# Mutating a nanobody against a Moraxella SH3 domain-containing protein

The surface this nanobody covers is made of strands and neighbouring loops, where tyrosines and isoleucines lie beside an aspartate and a glutamate. It belongs to an SH3 domain-containing protein from Moraxella cuniculi. All structures and outcomes here are computed predictions, untested by experiment.

Target sequence: MKIIKPLILGSVLTLSSGIASQVNAGTGGWCTVVNARTPLNIRIAPGAENPIIGTLKNGSPVTQDYITYYDSKGRTWKYISQPSSSIEGYVRAKYLKCKD

Starting nanobody: QVQLVESGGGLVQAGGSLRLSCAASGSIFSIRLAGWYRQAPGKQRDFLAVIFSSGRTFYADSVKGRFTISRDNAKNTAYLQMNSLKVEDTAVYYCAATLRSSDSGAYWGQGTQVTVSS

Co-folded model of the target and the binder:
Amino acid sequence: MKIIKPLILGSVLTLSSGIASQVNAGTGGWCTVVNARTPLNIRIAPGAENPIIGTLKNGSPVTQDYITYYDSKGRTWKYISQPSSSIEGYVRAKYLKCKD
Amino acid sequence: QVQLVESGGGLVQAGGSLRLSCAASGSIFSIRLAGWYRQAPGKQRDFLAVIFSSGRTFYADSVKGRFTISRDNAKNTAYLQMNSLKVEDTAVYYCAATLRSSDSGAYWGQGTQVTVSS
Repeated sequence: MKIIKPLILGSVLTLSSGIASQVNAGTGGWCTVVNARTPLNIRIAPGAENPIIGTLKNGSPVTQDYITYYDSKGRTWKYISQPSSSIEGYVRAKYLKCKD
Repeated sequence: QVQLVESGGGLVQAGGSLRLSCAASGSIFSIRLAGWYRQAPGKQRDFLAVIFSSGRTFYADSVKGRFTISRDNAKNTAYLQMNSLKVEDTAVYYCAATLRSSDSGAYWGQGTQVTVSS
């Protein structure tokens, strides 16, 4: 896995609504990363202003918590977990195709 | 009201160690993700480390091998163990966390000063 360091860290916290629940590996809720021409950023919280904590290659399988999170601009995010790497965090929902 | 309370900063000689703590006080919700950042005067805030709910960690290259992030879920607290401190580590250190709550936004601590003297 390649971790992309933030080059510019503005500590801008955004509030978003939603209930977050961690989904166990091996349950339903599988998604695949789609349309990611560059590695998809994983962030510590919903919102593109929040620090990057990892990336996912296009085609990567992840699990979701079935909750859609919104950032301050109304964009949709998903909390994902990758069981094979134990990586987790928030990604833009538009880059996921989920079963169910 | 949830507050992240940082502690453990102070003055230390180069080569020394400090342990920072970040407690999520006032919340019945556990920490989901926690991270540590720092900001030196006149500079932007830098990412240092993150710990996932799984316990997996990731570090900025500048601190890898010297700093260790950990968590104690029973105390709802994250830690940053800082070893082999250098003068360039002098900064205000901040924690940030996302809680397992209806509000999934990140919270920030107030910051704690770390000063490393030569």

Numbering runs sequentially along each chain, without an antibody scheme. Initially, the binder's CDR1 loop reaches target Asp65 and nearby tyrosines, CDR2 meets target Ile53 and Glu88, and CDR3 contacts target Ile44, Tyr69 and Tyr90. Each step mutates the best design so far and is compared with it.

1. What happens with Leu33→Trp/Phe52→Trp/Ser102→Val, one mutation in each CDR? Result: predicted affinity is lower. Leu33 sat against target Ile44, Tyr79 and Tyr90, and Phe52 against target Ile53, Ile87 and Glu88; Ser102 had no regular partner. Tryptophans may be too bulky here, but the variant cannot be placed reliably, so its contacts are unknown.

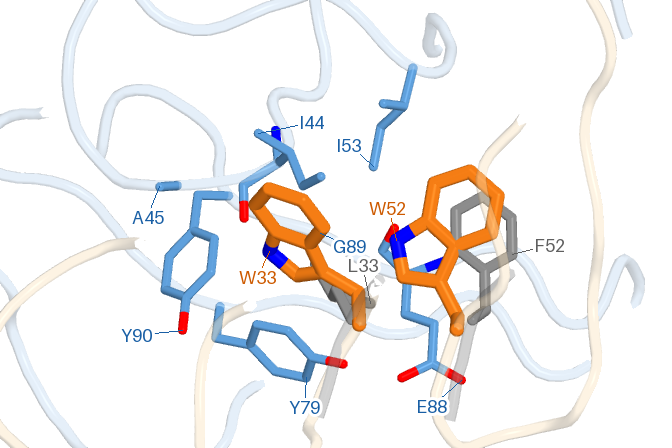
Leu33→Trp/Phe52→Trp overlaid on the earlier pose near target Ile44, Ile53 and Tyr90, with old side chains gray, new ones orange and target residues blue. The close-ups each come from a single predicted structure, whose polar contacts are dashed; the description keeps to bonds found in a majority of the models.

2. How about Ser53→His/Ser101→Thr, in CDR2 and CDR3? Result: lower predicted affinity, with no dependable pose. Ser53 hydrogen-bonded to target Glu88, while Ser101 made no lasting contact. A histidine ring may not fit where the small hydroxyl did.

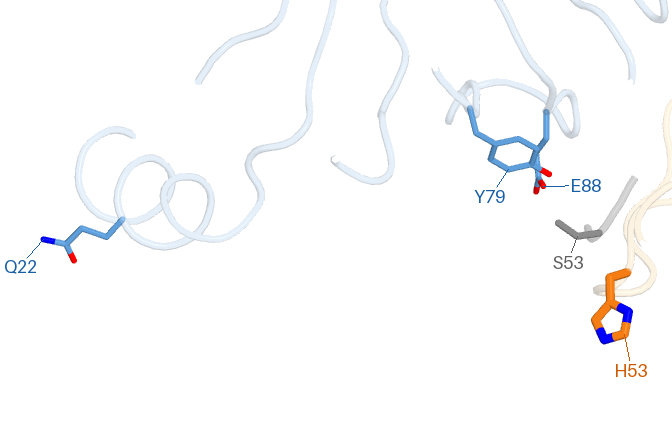
Ser53→His beside target Tyr79 and Glu88.

3. What does Phe52→His/Arg56→Thr do in CDR2? Result: predicted affinity is lower, and placement is uncertain. Histidine may match target Ile53 and Ile87 less well than nonpolar phenylalanine, and threonine is probably too short for arginine's hydrogen bond to the target's Ser85 backbone.

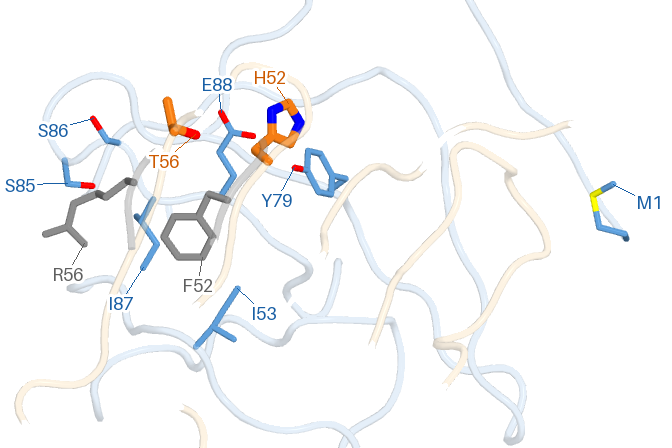
Phe52→His/Arg56→Thr near target Ile53, Ser85 and Ile87.

4. What if CDR3 takes Thr98→Leu/Ala106→Phe? Result: the variant has lower predicted affinity and no clear pose. Leucine lacks the hydroxyl with which Thr98 bonded to the target's Ile44 backbone. Phenylalanine might also crowd target Ala45, which Ala106 only grazed.

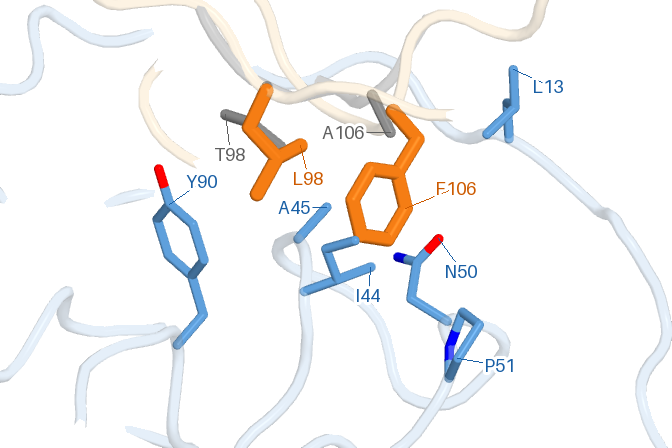
Thr98→Leu/Ala106→Phe overlaid near target Ile44, Ala45 and Tyr90.

5. How does Phe52→Leu/Arg56→Tyr fare in CDR2? Result: predicted affinity is higher, and both mutations are carried forward. The binder shifts, with Leu52 keeping only target Glu88 among phenylalanine's partners and Tyr56 giving up target Ser85 and Ser86. Framework Phe47 gains target Pro51, while Leu33 loses target Tyr79. These contacts do not readily explain the gain; perhaps the smaller leucine lets the binder settle better.

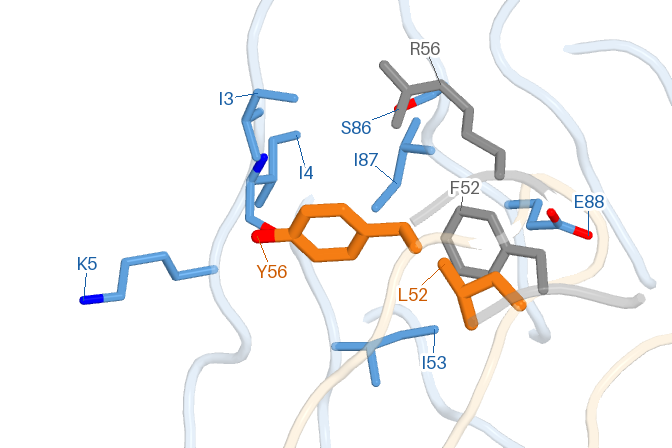
Phe52→Leu/Arg56→Tyr with target Ile53, Ser86 and Glu88.

6. What follows from Arg32→His/Ala106→Arg, in CDR1 and CDR3? Result: much lower predicted affinity, without a reliable pose. Arg32 formed a salt bridge with target Asp65, hydrogen-bonded to target Tyr69 and rested on target Tyr79. Shorter, mostly neutral histidine probably cannot do the same, though a large arginine near target Ala45 may also contribute.

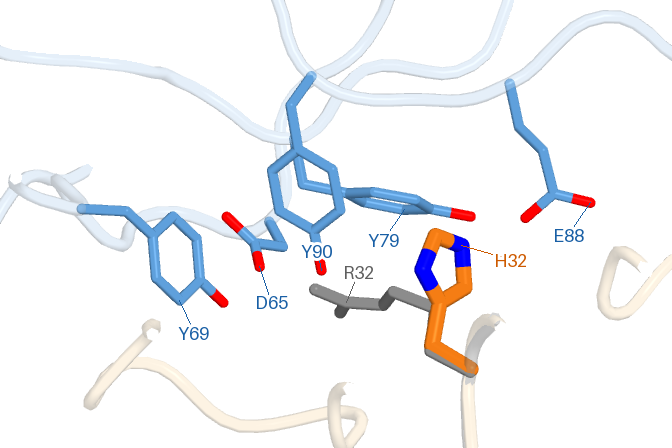
Arg32→His overlaid near target Asp65, Tyr69 and Tyr79.

7. And Arg32→Gly/Leu33→Glu/Gly105→Asp, in the same loops? Result: predicted affinity is far lower, and the pose is unresolved. Glycine cannot bridge to target Asp65. Leu33 lay against target Ile44, Glu88 and Tyr90, where another acid could be repelled. Gly105 had only brushed target Pro46.

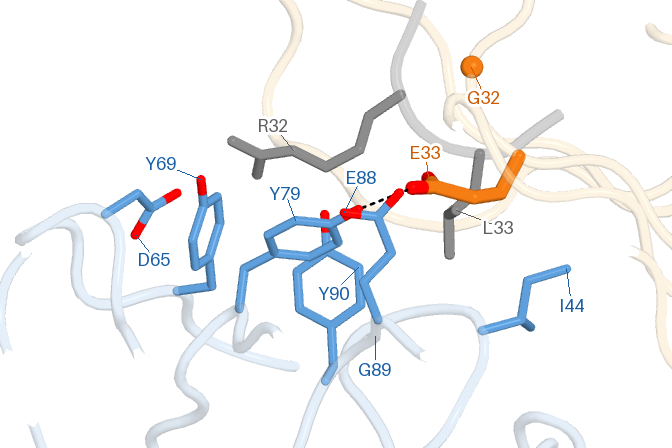
Arg32→Gly/Leu33→Glu with target Ile44, Asp65 and Glu88.

8. What of Ser54→Phe/Phe58→Pro/Ser104→Tyr, across CDR2 and CDR3? Result: far lower predicted affinity, with no trustworthy placement. Ser54's backbone bonded to target Glu88, Phe58 covered target Ile53, and Ser104 nestled against target Tyr69 and Tyr70, bonding to the latter's backbone. The new rings may crowd these sites, and proline may distort CDR2.

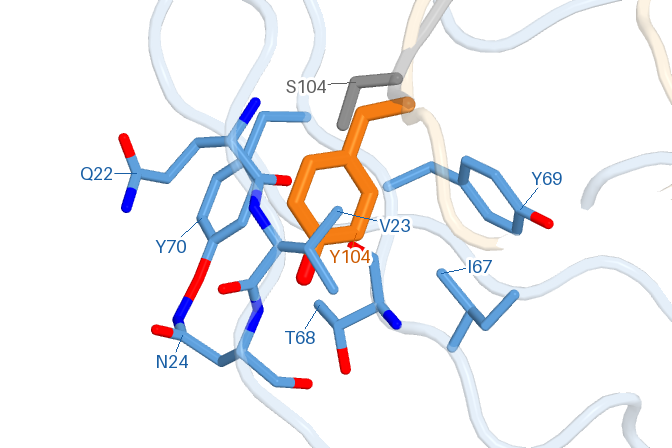
Ser104→Tyr overlaid near target Tyr69 and Tyr70.

9. Where does Leu33→Gln/Thr98→Val/Ser101→Gly, in CDR1 and CDR3, lead? Result: to much lower predicted affinity and an uncertain pose. Glutamine is polar where leucine met target Ile44, and valine lacks the hydroxyl for Thr98's bond to target Tyr90. Glycine could loosen the backbone that bonded to target Tyr69. Any of these may matter.

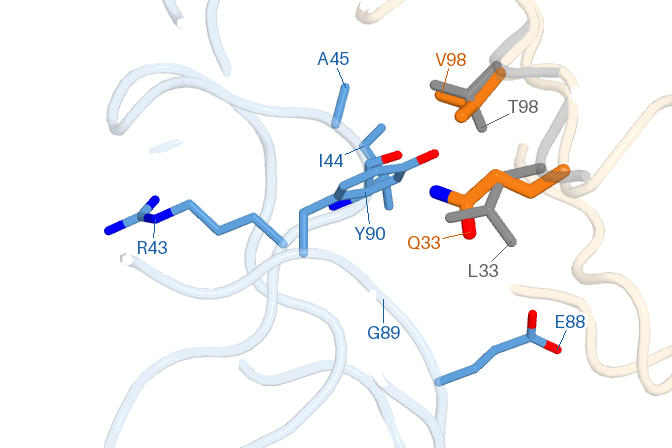
Leu33→Gln/Thr98→Val overlaid near target Ile44 and Tyr90.

10. What comes of Tyr56→Arg/Leu99→Phe, in CDR2 and CDR3? Result: predicted affinity is much higher, making this the best design so far. Neither old residue had a consistent partner. Now Arg56 leans on target Ile8, and Phe99 skims target Tyr69 and Tyr90. As the binder moves, Leu52 gains target Ile53 and Arg100 gains target Ile67, while Leu33 leaves target Tyr90. The benefit may come from this repositioning, and neither mutation can be credited alone.

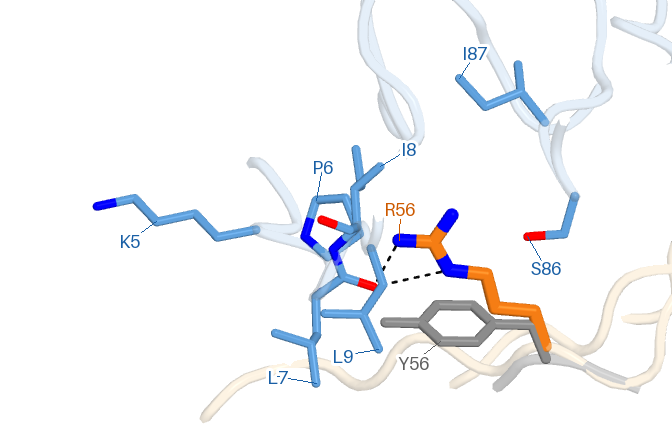
Tyr56→Arg near target Ile8 and Ser86.

11. What if CDR3 receives Ser102→His/Asp103→Thr/Ser104→Arg? Result: higher predicted affinity, so all three are kept. The old residues only brushed target Ile67 or Tyr69, and His102 and Arg104 remain peripheral. In the shifted pose, Thr103 lies against target Tyr69, Arg100's backbone bonds to that tyrosine, and the backbones of Thr103 and Gly105 pair with that of target Tyr70. Threonine favors extended conformations, which may encourage this strand-like pairing.

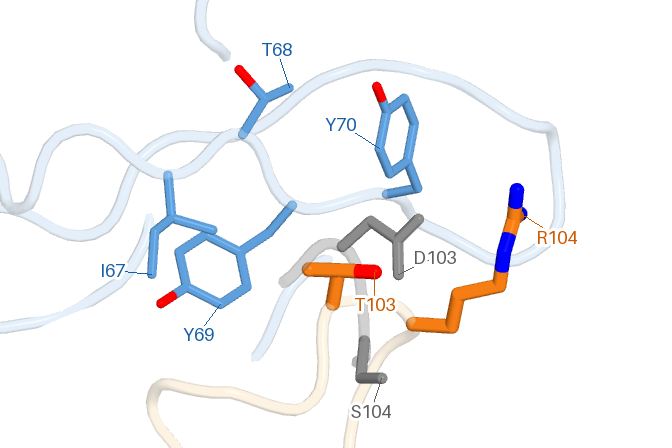
Asp103→Thr/Ser104→Arg beside target Tyr69 and Tyr70.

12. How does Arg32→Pro/Phe58→Trp, in CDR1 and CDR2, compare? Result: predicted affinity is far lower, and no pose is convincing. Proline removes the charge facing target Asp65, as histidine and glycine presumably did. Tryptophan may also fit target Ile53 less well than Phe58.

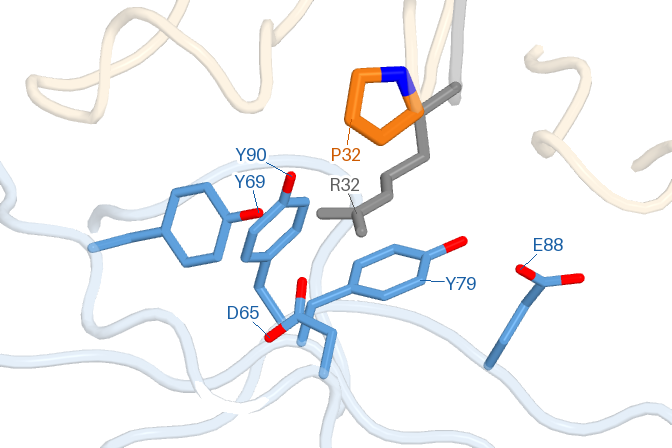
Arg32→Pro with target Asp65, Tyr69 and Tyr79.

13. What about Ser54→Gly/Thr98→Ile/Thr103→Val, in CDR2 and CDR3? Result: much lower predicted affinity, with placement in doubt. Isoleucine cannot reproduce Thr98's hydroxyl bond to target Tyr90. Ser54 and Thr103 bonded through their backbones to target Glu88 and Tyr70, respectively, so their replacements might act through loop shape.

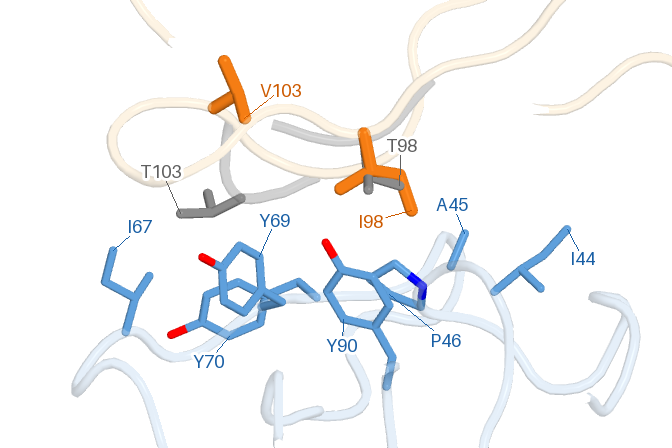
Thr98→Ile/Thr103→Val overlaid near target Tyr69, Tyr70 and Tyr90.

14. What happens with Ser54→Gly/Thr98→Pro/Arg100→Gly, in those same loops? Result: predicted affinity is much lower, and the new contacts cannot be determined. The hydroxyl facing target Tyr90 disappears, as does the side chain resting on target Ile67. Glycines and proline may also reshape both loops.

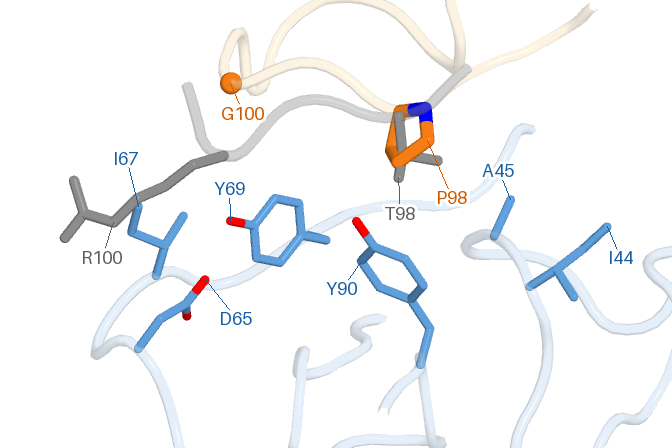
Thr98→Pro/Arg100→Gly overlaid near target Ile67 and Tyr90.

15. How does CDR3 respond to Arg104→Tyr/Gly105→Asn? Result: the variant is far lower in predicted affinity and lacks a settled pose. Arg104 scarcely reached target Tyr70, whereas Gly105 paired with its backbone. That pairing may need glycine's small size or unusual backbone angles.

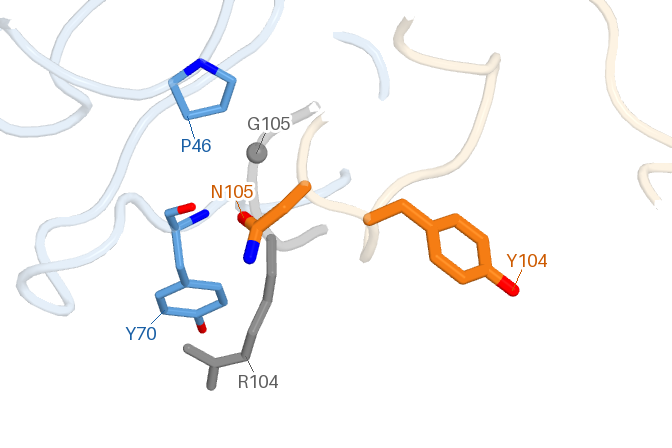
Arg104→Tyr/Gly105→Asn overlaid near target Pro46 and Tyr70.

16. What does Leu52→Phe/His102→Ser do, restoring two starting residues? Result: predicted affinity is much lower. Phe52 meets target Ile53 and Glu88 as leucine did, and Ser102 grazes target Tyr69 as histidine did, so local contacts do not explain it. The pose shifts, however. Leu33 trades target Glu88 for Tyr79 and Tyr90, framework Tyr37 replaces Phe47 on target Ile44, and Arg100 loses target Ile67. Together with step 5, this suggests leucine seats the binder better, though neither step isolates it.

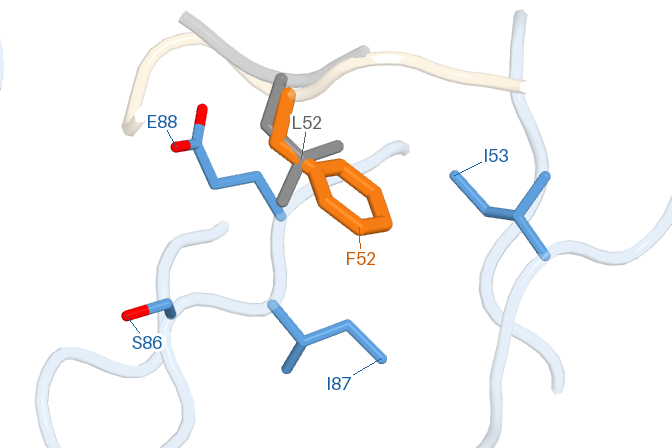
Leu52→Phe near target Ile53 and Glu88, with the old binder overlaid on the new pose.

17. And Leu33→Arg/Gly105→Leu, in CDR1 and CDR3? Result: far lower predicted affinity, with no credible pose. Leu33 lay against target Ile44 and Glu88. Arginine could complement the acid, but may be too long and polar beside the isoleucine. Leucine at 105 may obstruct backbone pairing with target Tyr70.

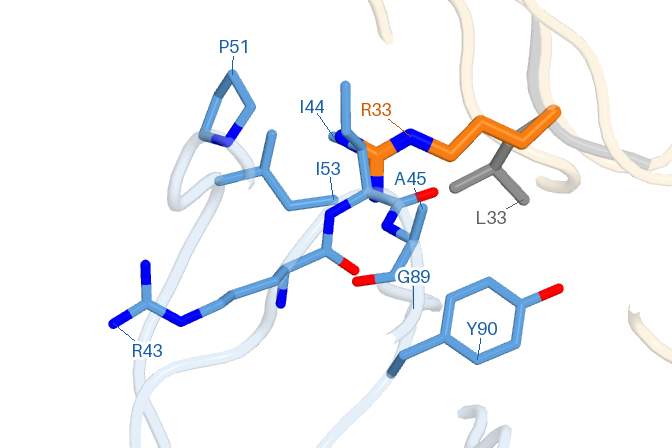
Leu33→Arg overlaid near target Arg43, Ile44 and Tyr90.

The best design overall comes from step 11. It carries Phe52→Leu/Leu99→Phe/Ser102→His/Asp103→Thr/Ser104→Arg, its interface is confidently modelled, and its predicted affinity is much higher than the starting design's.

Final nanobody: QVQLVESGGGLVQAGGSLRLSCAASGSIFSIRLAGWYRQAPGKQRDFLAVILSSGRTFYADSVKGRFTISRDNAKNTAYLQMNSLKVEDTAVYYCAATFRSHTRGAYWGQGTQVTVSS

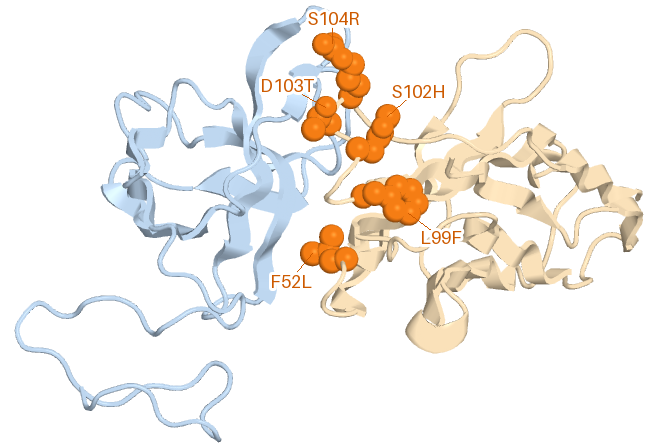
The final complex, with the target pale blue, the binder pale orange and side chains that differ from the start as orange spheres.

What, then, does this target want? In CDR1, the predictions favor a long, positive Arg32 facing target Asp65 and a nonpolar Leu33 against target Ile44. In CDR2, they favor Leu52 and Phe58 on target Ile53, with small serines at 53 and 54 bonding to target Glu88. In CDR3, they favor Thr98's hydroxyl at target Tyr90, Arg100 along target Ile67, and Thr103 and Gly105 pairing with the target's Tyr70 backbone.

They argue against losing the charge at binder position 32, polar or bulky residues at 33, aromatic rings at 52, nonpolar replacements at 98 and added side chains at 105. Because every step combines mutations, these preferences for single positions remain inferences.